# Minibinder variants against a bacteriophage protein

The target is a bacteriophage protein: MRKNRRFTVEDLKEYSISKGYVLEFHRYKKVFTLRKAENPASWSWVYFPHTEDKLVELVDDLTYEGWLIAIDKTITEISEPDKINL

The starting binder: MTVAQALELKQALIDAMSIREIERLQRVLSRREQAELPDAFARAFAAGGVSGVVEVARRIREAGTDEDLLRLLEELKAA

Computed backbone of the complex, before any changes:
């Protein structure tokens, strides 16, 4: 079990960009989306890594490690070019 | 569809769907069924723009049972 690492939303955005993706927070809906930087039409909602059907609503909902897992999972879900995910 | 249209559809989906509705779709539909929804929303958007997306979202909200939701998916696929 790994301890929580201190982090900011900018750390998550930097990680995403290093993978070619843009993490976006939609403030009034309190949801996050991840989209391909080179093809913005390819995007998905960001879900909790272990629940499959619960959306992440706040940066503080996950540890840093949990966020990396959620982002990586979302990247896998987006692998279909030119499709959006629900 | 152009990139600009795809982004407008994305924003319409974000605006029209609540967190609870999205989570319900994820829970009720198989992965294959979920993969079919983007095309249904894209067709609704092509037919009626933002209003088409809002209509499909409303029908999802009004589907009172999981069975109603699966039936709606079949109707949307056939359209």
């Amino acid at each position: 079990m790994r301890k929580n690492r201190r982090f900011t939303v900018e750390d998550l955005k930097e990680y995403s960009i290093s993978k070619g993706y843009v993490l976006e927070f939609h403030r009034y809906k309190k949801v996050f989306t991840l989209r391909k930087a080179e093809n913005p039409a390819s995007w998905s909602w960001v879900y909790f890594p272990h629940t499959e059907d619960k959306l992440v609503e706040l940066v503080d909902d996950l540890t840093y490690e949990g966020w990396l897992i959620a982002i990586d999972k979302t990247i896998t879900e987006i692998s279909e070019p030119d499709k959006i995910n629900l | 569809m152009t990139v600009a249209q795809a982004l407008e559809l994305k924003q319409a989906l974000i605006d029209a769907m609540s967190i609870r509705e999205i989570e319900r779709l994820q829970r009720v539909l198989s992965r294959r069924e979920q993969a079919e929804l983007p095309d249904a929303f894209a067709r609704a958007f092509a037919a009626g723009g933002v209003s088409g997306v809002v209509e499909v979202a409303r029908r999802i909200r009004e589907a009172g049972t999981d069975e109603d939701l699966l039936r709606l998916l079949e109707e949307l696929k056939a359209a």

All structures and effects on binding described here are computed, not measured.

## Val3 to Asp and Pro38 to Lys

Val3, in the binder's first helix, grazes target Pro40, while Pro38, in the third, rests on target Ile84. With both edits, computed binding goes up sharply, and this variant becomes the parent sequence. Asp3 sits more fully against Pro40, Lys38 reaches target Leu86 as well as Ile84, and binder Lys10 gains a hydrogen bond to target Thr33. The broader contact may explain the gain, though neither edit is tested alone.

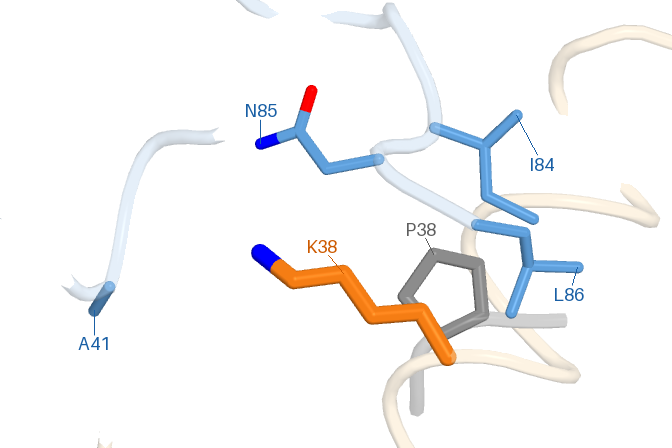
Pro38 to Lys, with the old side chain in gray, the new one in orange, and target Ala41, Ile84, Asn85 and Leu86 in blue. The close-ups each come from a single predicted structure, whose polar contacts are dashed; the text goes by what most predictions agree on, which may be fewer bonds.

## Lys10 to Ser

Lys10, in the first helix, forms a salt bridge with target Glu24, hydrogen-bonds to Thr33 and leans on Trp43. The serine variant is a poorer predicted binder. Ser10 still touches Trp43 and hydrogen-bonds to target Arg35, which probably cannot make up for losing Glu24 and Thr33.

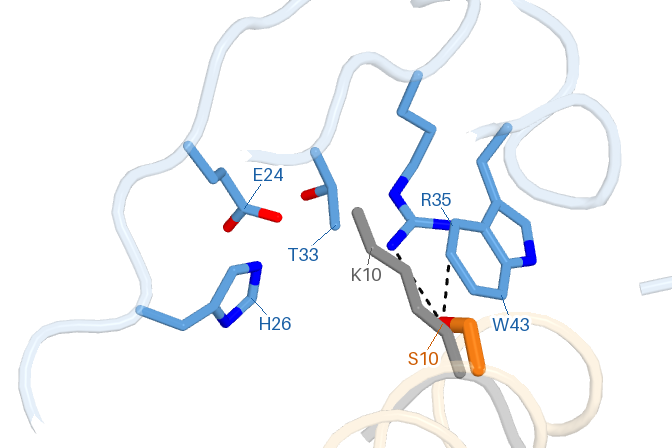
Lys10 to Ser beside target Glu24, Thr33, Arg35 and Trp43.

## Met17 to Tyr and Gln34 to Ile

Met17, in a binder loop, makes a backbone hydrogen bond with target Lys29; Gln34, in the third helix, brushes target Ile84 and Leu86. The modelled interaction gets much weaker. Tyr17 keeps the backbone bond, Ile34 makes no lasting contact, and binder Gln26 loses its hold on target Glu52. These changes do not show which edit is responsible.

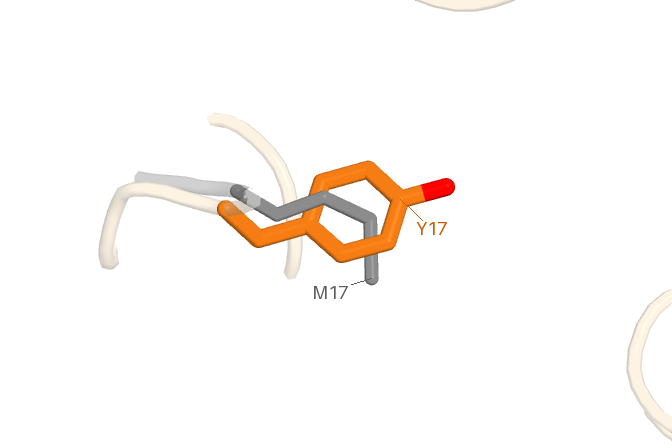
Met17 to Tyr, with no target residue near enough to draw.

## Ile14 to Asp and Glu33 to Leu

Ile14, in the first helix, nestles against target His26, Lys29 and Trp45, whereas Glu33, in the third, has no regular partner. The pair is computed to be highly unfavorable. No reliable bound arrangement emerges. Burying a charge against aromatic rings is a plausible cause, although Leu33 may contribute.

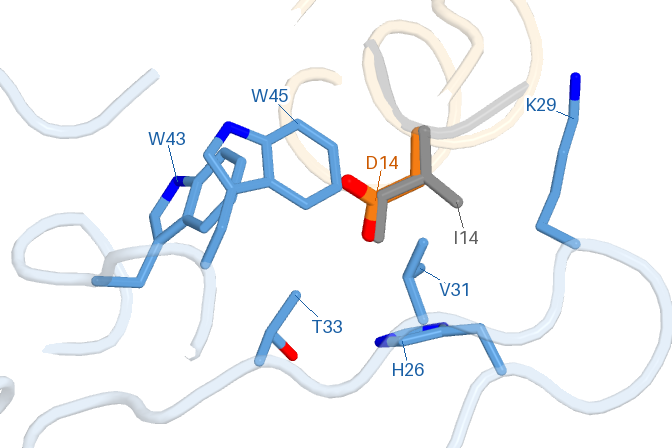
Ile14 to Asp, overlaid on the parent's pose, near target His26, Lys29 and Trp45.

## Asp15 to Tyr and Leu37 to Ile

Asp15, in the first helix, has a backbone hydrogen bond with target Lys29, and Leu37, in the third, lies against target Leu86. Computed binding goes down steeply. Tyr15 preserves the bond, but Ile37 loses Leu86. Either that lost packing or the removal of a negative charge near Lys29 could be to blame.

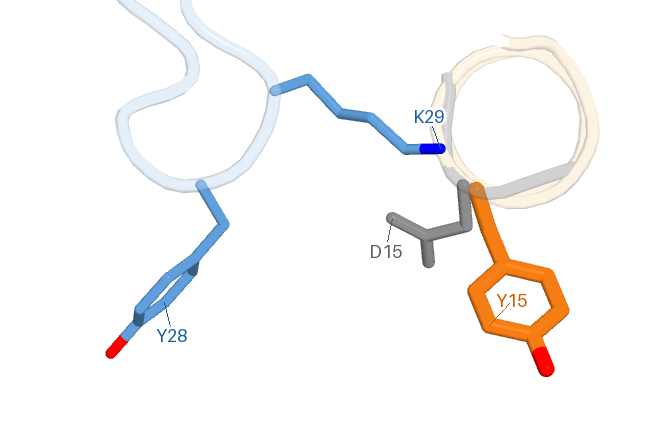
Asp15 to Tyr next to target Tyr28 and Lys29.

## Lys10 to Tyr

An aromatic ring replaces the binder lysine that pairs with target Glu24 and touches Thr33 and Trp43. The result is a far poorer predicted binder. Tyr10 hydrogen-bonds to target Glu24, His26 and Thr33, yet cannot form the salt bridge, which suggests that charge matters more here than extra contacts.

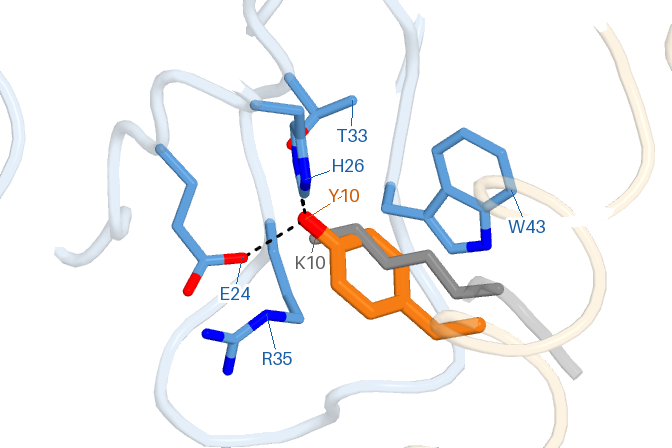
Lys10 to Tyr among target Glu24, His26, Thr33 and Trp43.

## Lys10 to Gln and Ile22 to His

Binder Lys10 pairs with target Glu24, and Ile22, in the second helix, contacts target Trp45 and Leu55. Together the edits make the modelled interaction much weaker. Gln10 retains only target Trp43, and His22 only Trp45. The missing charge pair and reduced hydrophobic packing may both count.

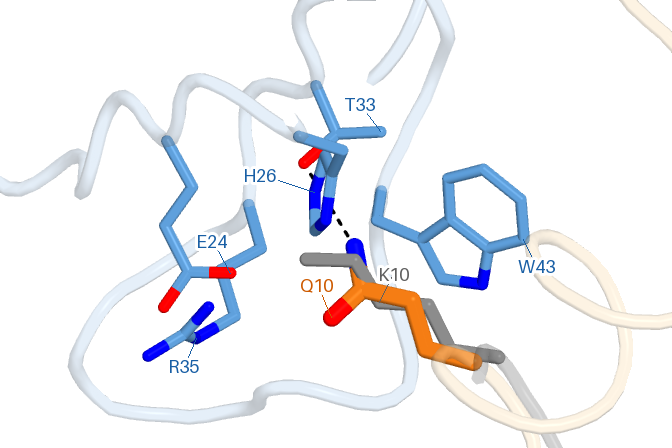
Lys10 to Gln with target Glu24, Thr33 and Trp43.

## Ile19 to Phe and Gln26 to Met

In the second helix, Ile19 touches target Lys30, Val31, Leu55 and Glu57, while Gln26 hydrogen-bonds to target Tyr47 and the Glu52 backbone. Computed binding goes down a long way. Phe19 loses Lys30 and Val31, and Met26 stays against Tyr47 but makes neither bond. The ring may fit poorly, but its effect cannot be separated from the methionine's.

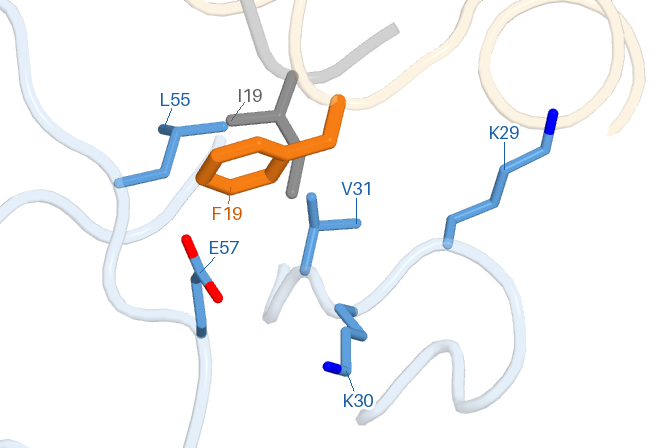
Ile19 to Phe near target Lys30, Val31, Leu55 and Glu57.

## Asp3 to Val and Gln26 to His

Binder Asp3 rests on target Pro40, and binder Gln26 bonds to target Tyr47 and Glu52. Predicted binding is essentially unchanged, and the parent sequence stays. Val3 also contacts Pro40, while His26 touches Tyr47 and hydrogen-bonds to target Asp53. Unless the edits offset each other, this hints that the earlier gain owes more to Lys38 than to Asp3.

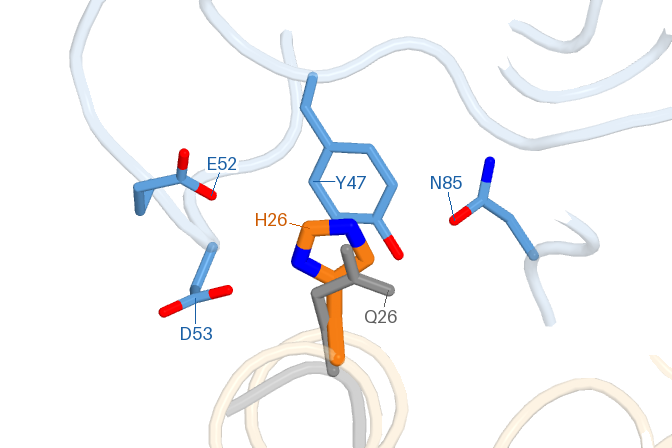
Gln26 to His beside target Tyr47, Glu52 and Asp53.

## Ile22 to Tyr

Binder Ile22 lies against target Trp45 and Leu55. With tyrosine, computed binding holds about level, and the edit is not kept. The binder shifts so that Tyr22 meets target Lys29, Val31 and Trp45, while binder Ile19 loses Val31 and Leu55. Gains and losses seem to cancel.

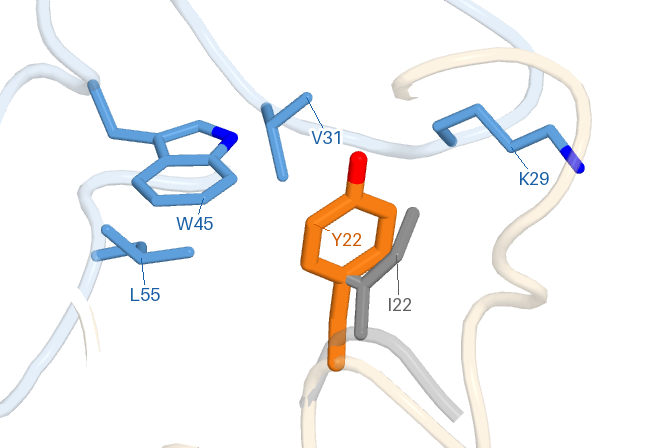
Ile22 to Tyr, with the old binder overlaid on the new pose, near target Lys29, Val31, Trp45 and Leu55.

## Ile14 to Lys

Lysine replaces the binder isoleucine that sits against target His26, Lys29 and Trp45. This single edit is computed to be very unfavorable. The binder can no longer be placed reliably, as in the variant carrying Asp14, so the site probably needs a hydrophobic side chain rather than a charge of either sign.

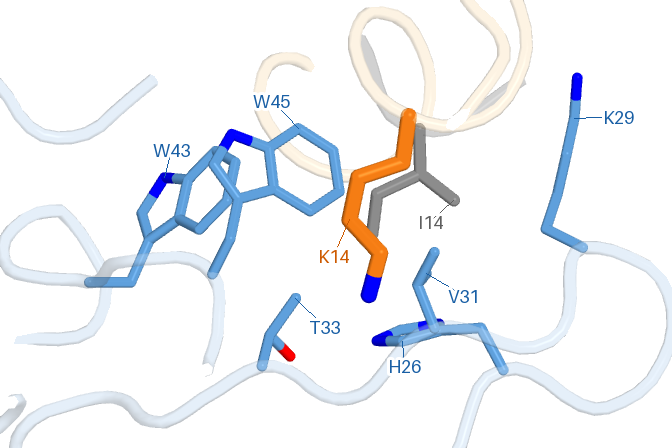
Ile14 to Lys, overlaid on the parent's pose, with target His26, Lys29 and Trp45.

## Lys10 to Met and Glu23 to Gln

Binder Lys10 forms the salt bridge to target Glu24. Glu23, in the second helix, lies along target Asp53, Lys54 and Leu55 and hydrogen-bonds to the Leu55 backbone. The modelled interaction gets far weaker. Met10 touches target Thr33 and Trp43 without lysine's polar bonds, and Gln23 only skims the surface. Either loss could account for the drop.

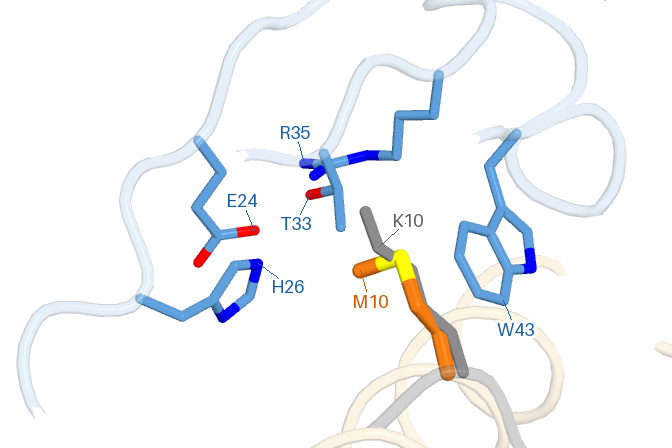
Lys10 to Met near target Glu24, Thr33 and Trp43.

## Met17 to Glu and Gln34 to Phe

Binder Met17 has its backbone bond with target Lys29, and binder Gln34 lightly touches target Ile84 and Leu86. This variant is a much poorer predicted binder. Its placement is too uncertain for contacts to explain why.

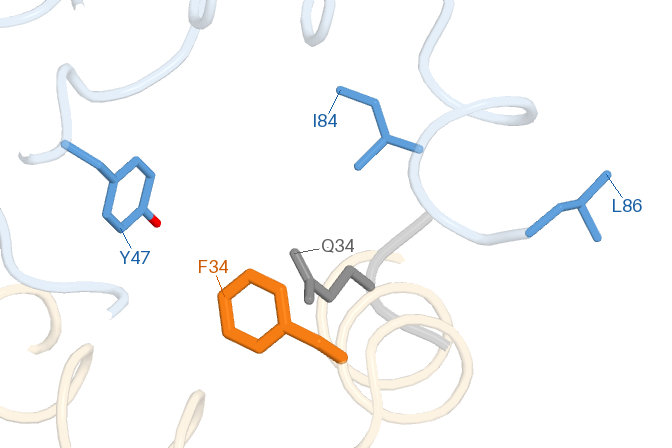
Gln34 to Phe with target Tyr47, Ile84 and Leu86.

## Leu13 to Ile

Leu13, in the first helix, leans on target Trp43. Computed binding goes up, and the variant becomes the parent sequence. Ile13 touches both Trp43 and target Trp45, binder Met17 also reaches Trp45, and binder Arg27 gains a salt bridge with target Asp53. Branching nearer the backbone may suit the tryptophan pair, even though binder Ile14 gives up Trp45.

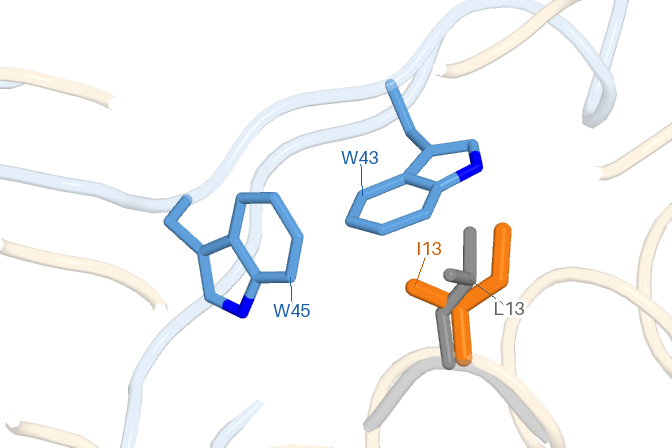
Leu13 to Ile beside target Trp43 and Trp45.

## Arg31 to Leu

Arg31, in the third helix, forms a salt bridge with target Glu77, touches Ile84 and lies near Lys73. The edit is computed to be roughly neutral and is not carried forward. Leu31 merely rests against Glu77; relief of repulsion from Lys73 may balance the lost bridge.

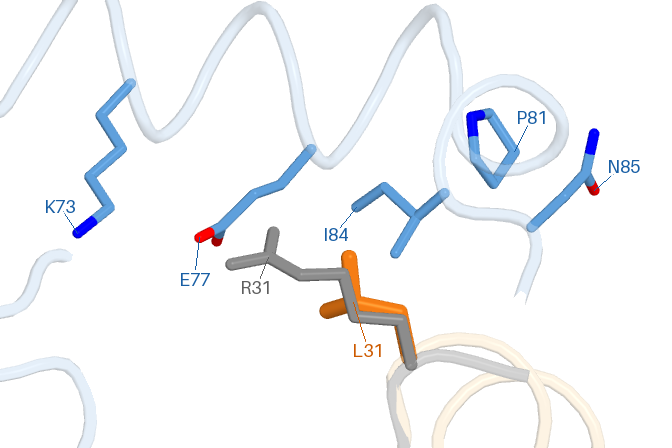
Arg31 to Leu among target Lys73, Glu77 and Ile84.

## Gln26 to Tyr

Binder Gln26 hydrogen-bonds to target Tyr47 and the Glu52 backbone and touches Asp53. The modelled interaction stays about as strong, so the parent sequence stands. Tyr26 still contacts Tyr47 and Asp53, and a new hydrogen bond to target Glu77 perhaps replaces those lost.

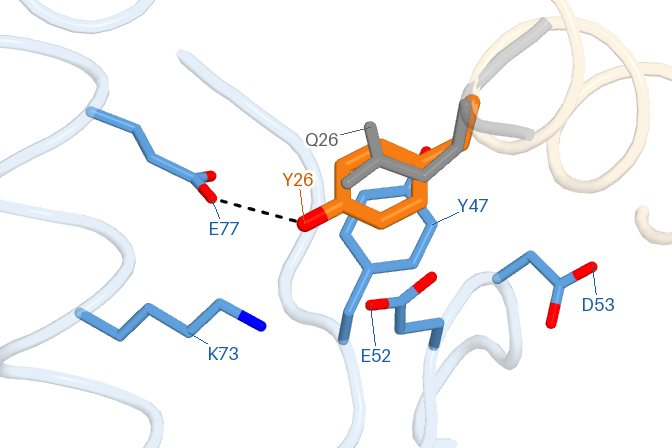
Gln26 to Tyr near target Tyr47, Glu52, Asp53 and Glu77.

## Val3 to Asp, Leu13 to Ile and Pro38 to Lys together

The best design overall carries these edits and is a far better predicted binder than the start: MTDAQALELKQAIIDAMSIREIERLQRVLSRREQAELKDAFARAFAAGGVSGVVEVARRIREAGTDEDLLRLLEELKAA

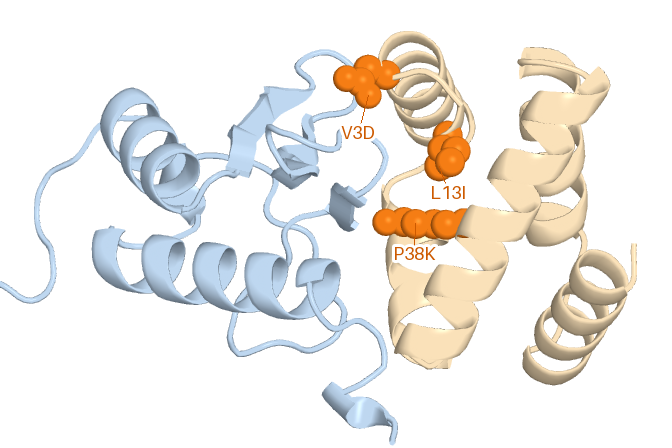
The final complex, with the target pale blue, the binder pale orange and side chains that differ from the start as orange spheres.

In the binder's first helix, the predictions favor Lys10 paired with target Glu24, and isoleucine at positions 13 and 14 against the target's Trp43, Trp45 and His26. In the second, they favor keeping hydrophobic Ile19 and Ile22 around target Leu55, with Glu23 bonded to its backbone, although tyrosine is tolerated at 22. Binder Lys38, which in the final model hydrogen-bonds to the target's Trp43 backbone, also looks worth keeping. Position 26 accepts other hydrogen-bonding side chains, and position 31 does not require a charge.

The predictions argue against uncharged residues at binder position 10 and charged ones at 14. On the less direct evidence of paired edits, they also favor leaving binder Asp15, Met17, Gln34 and Leu37 in place.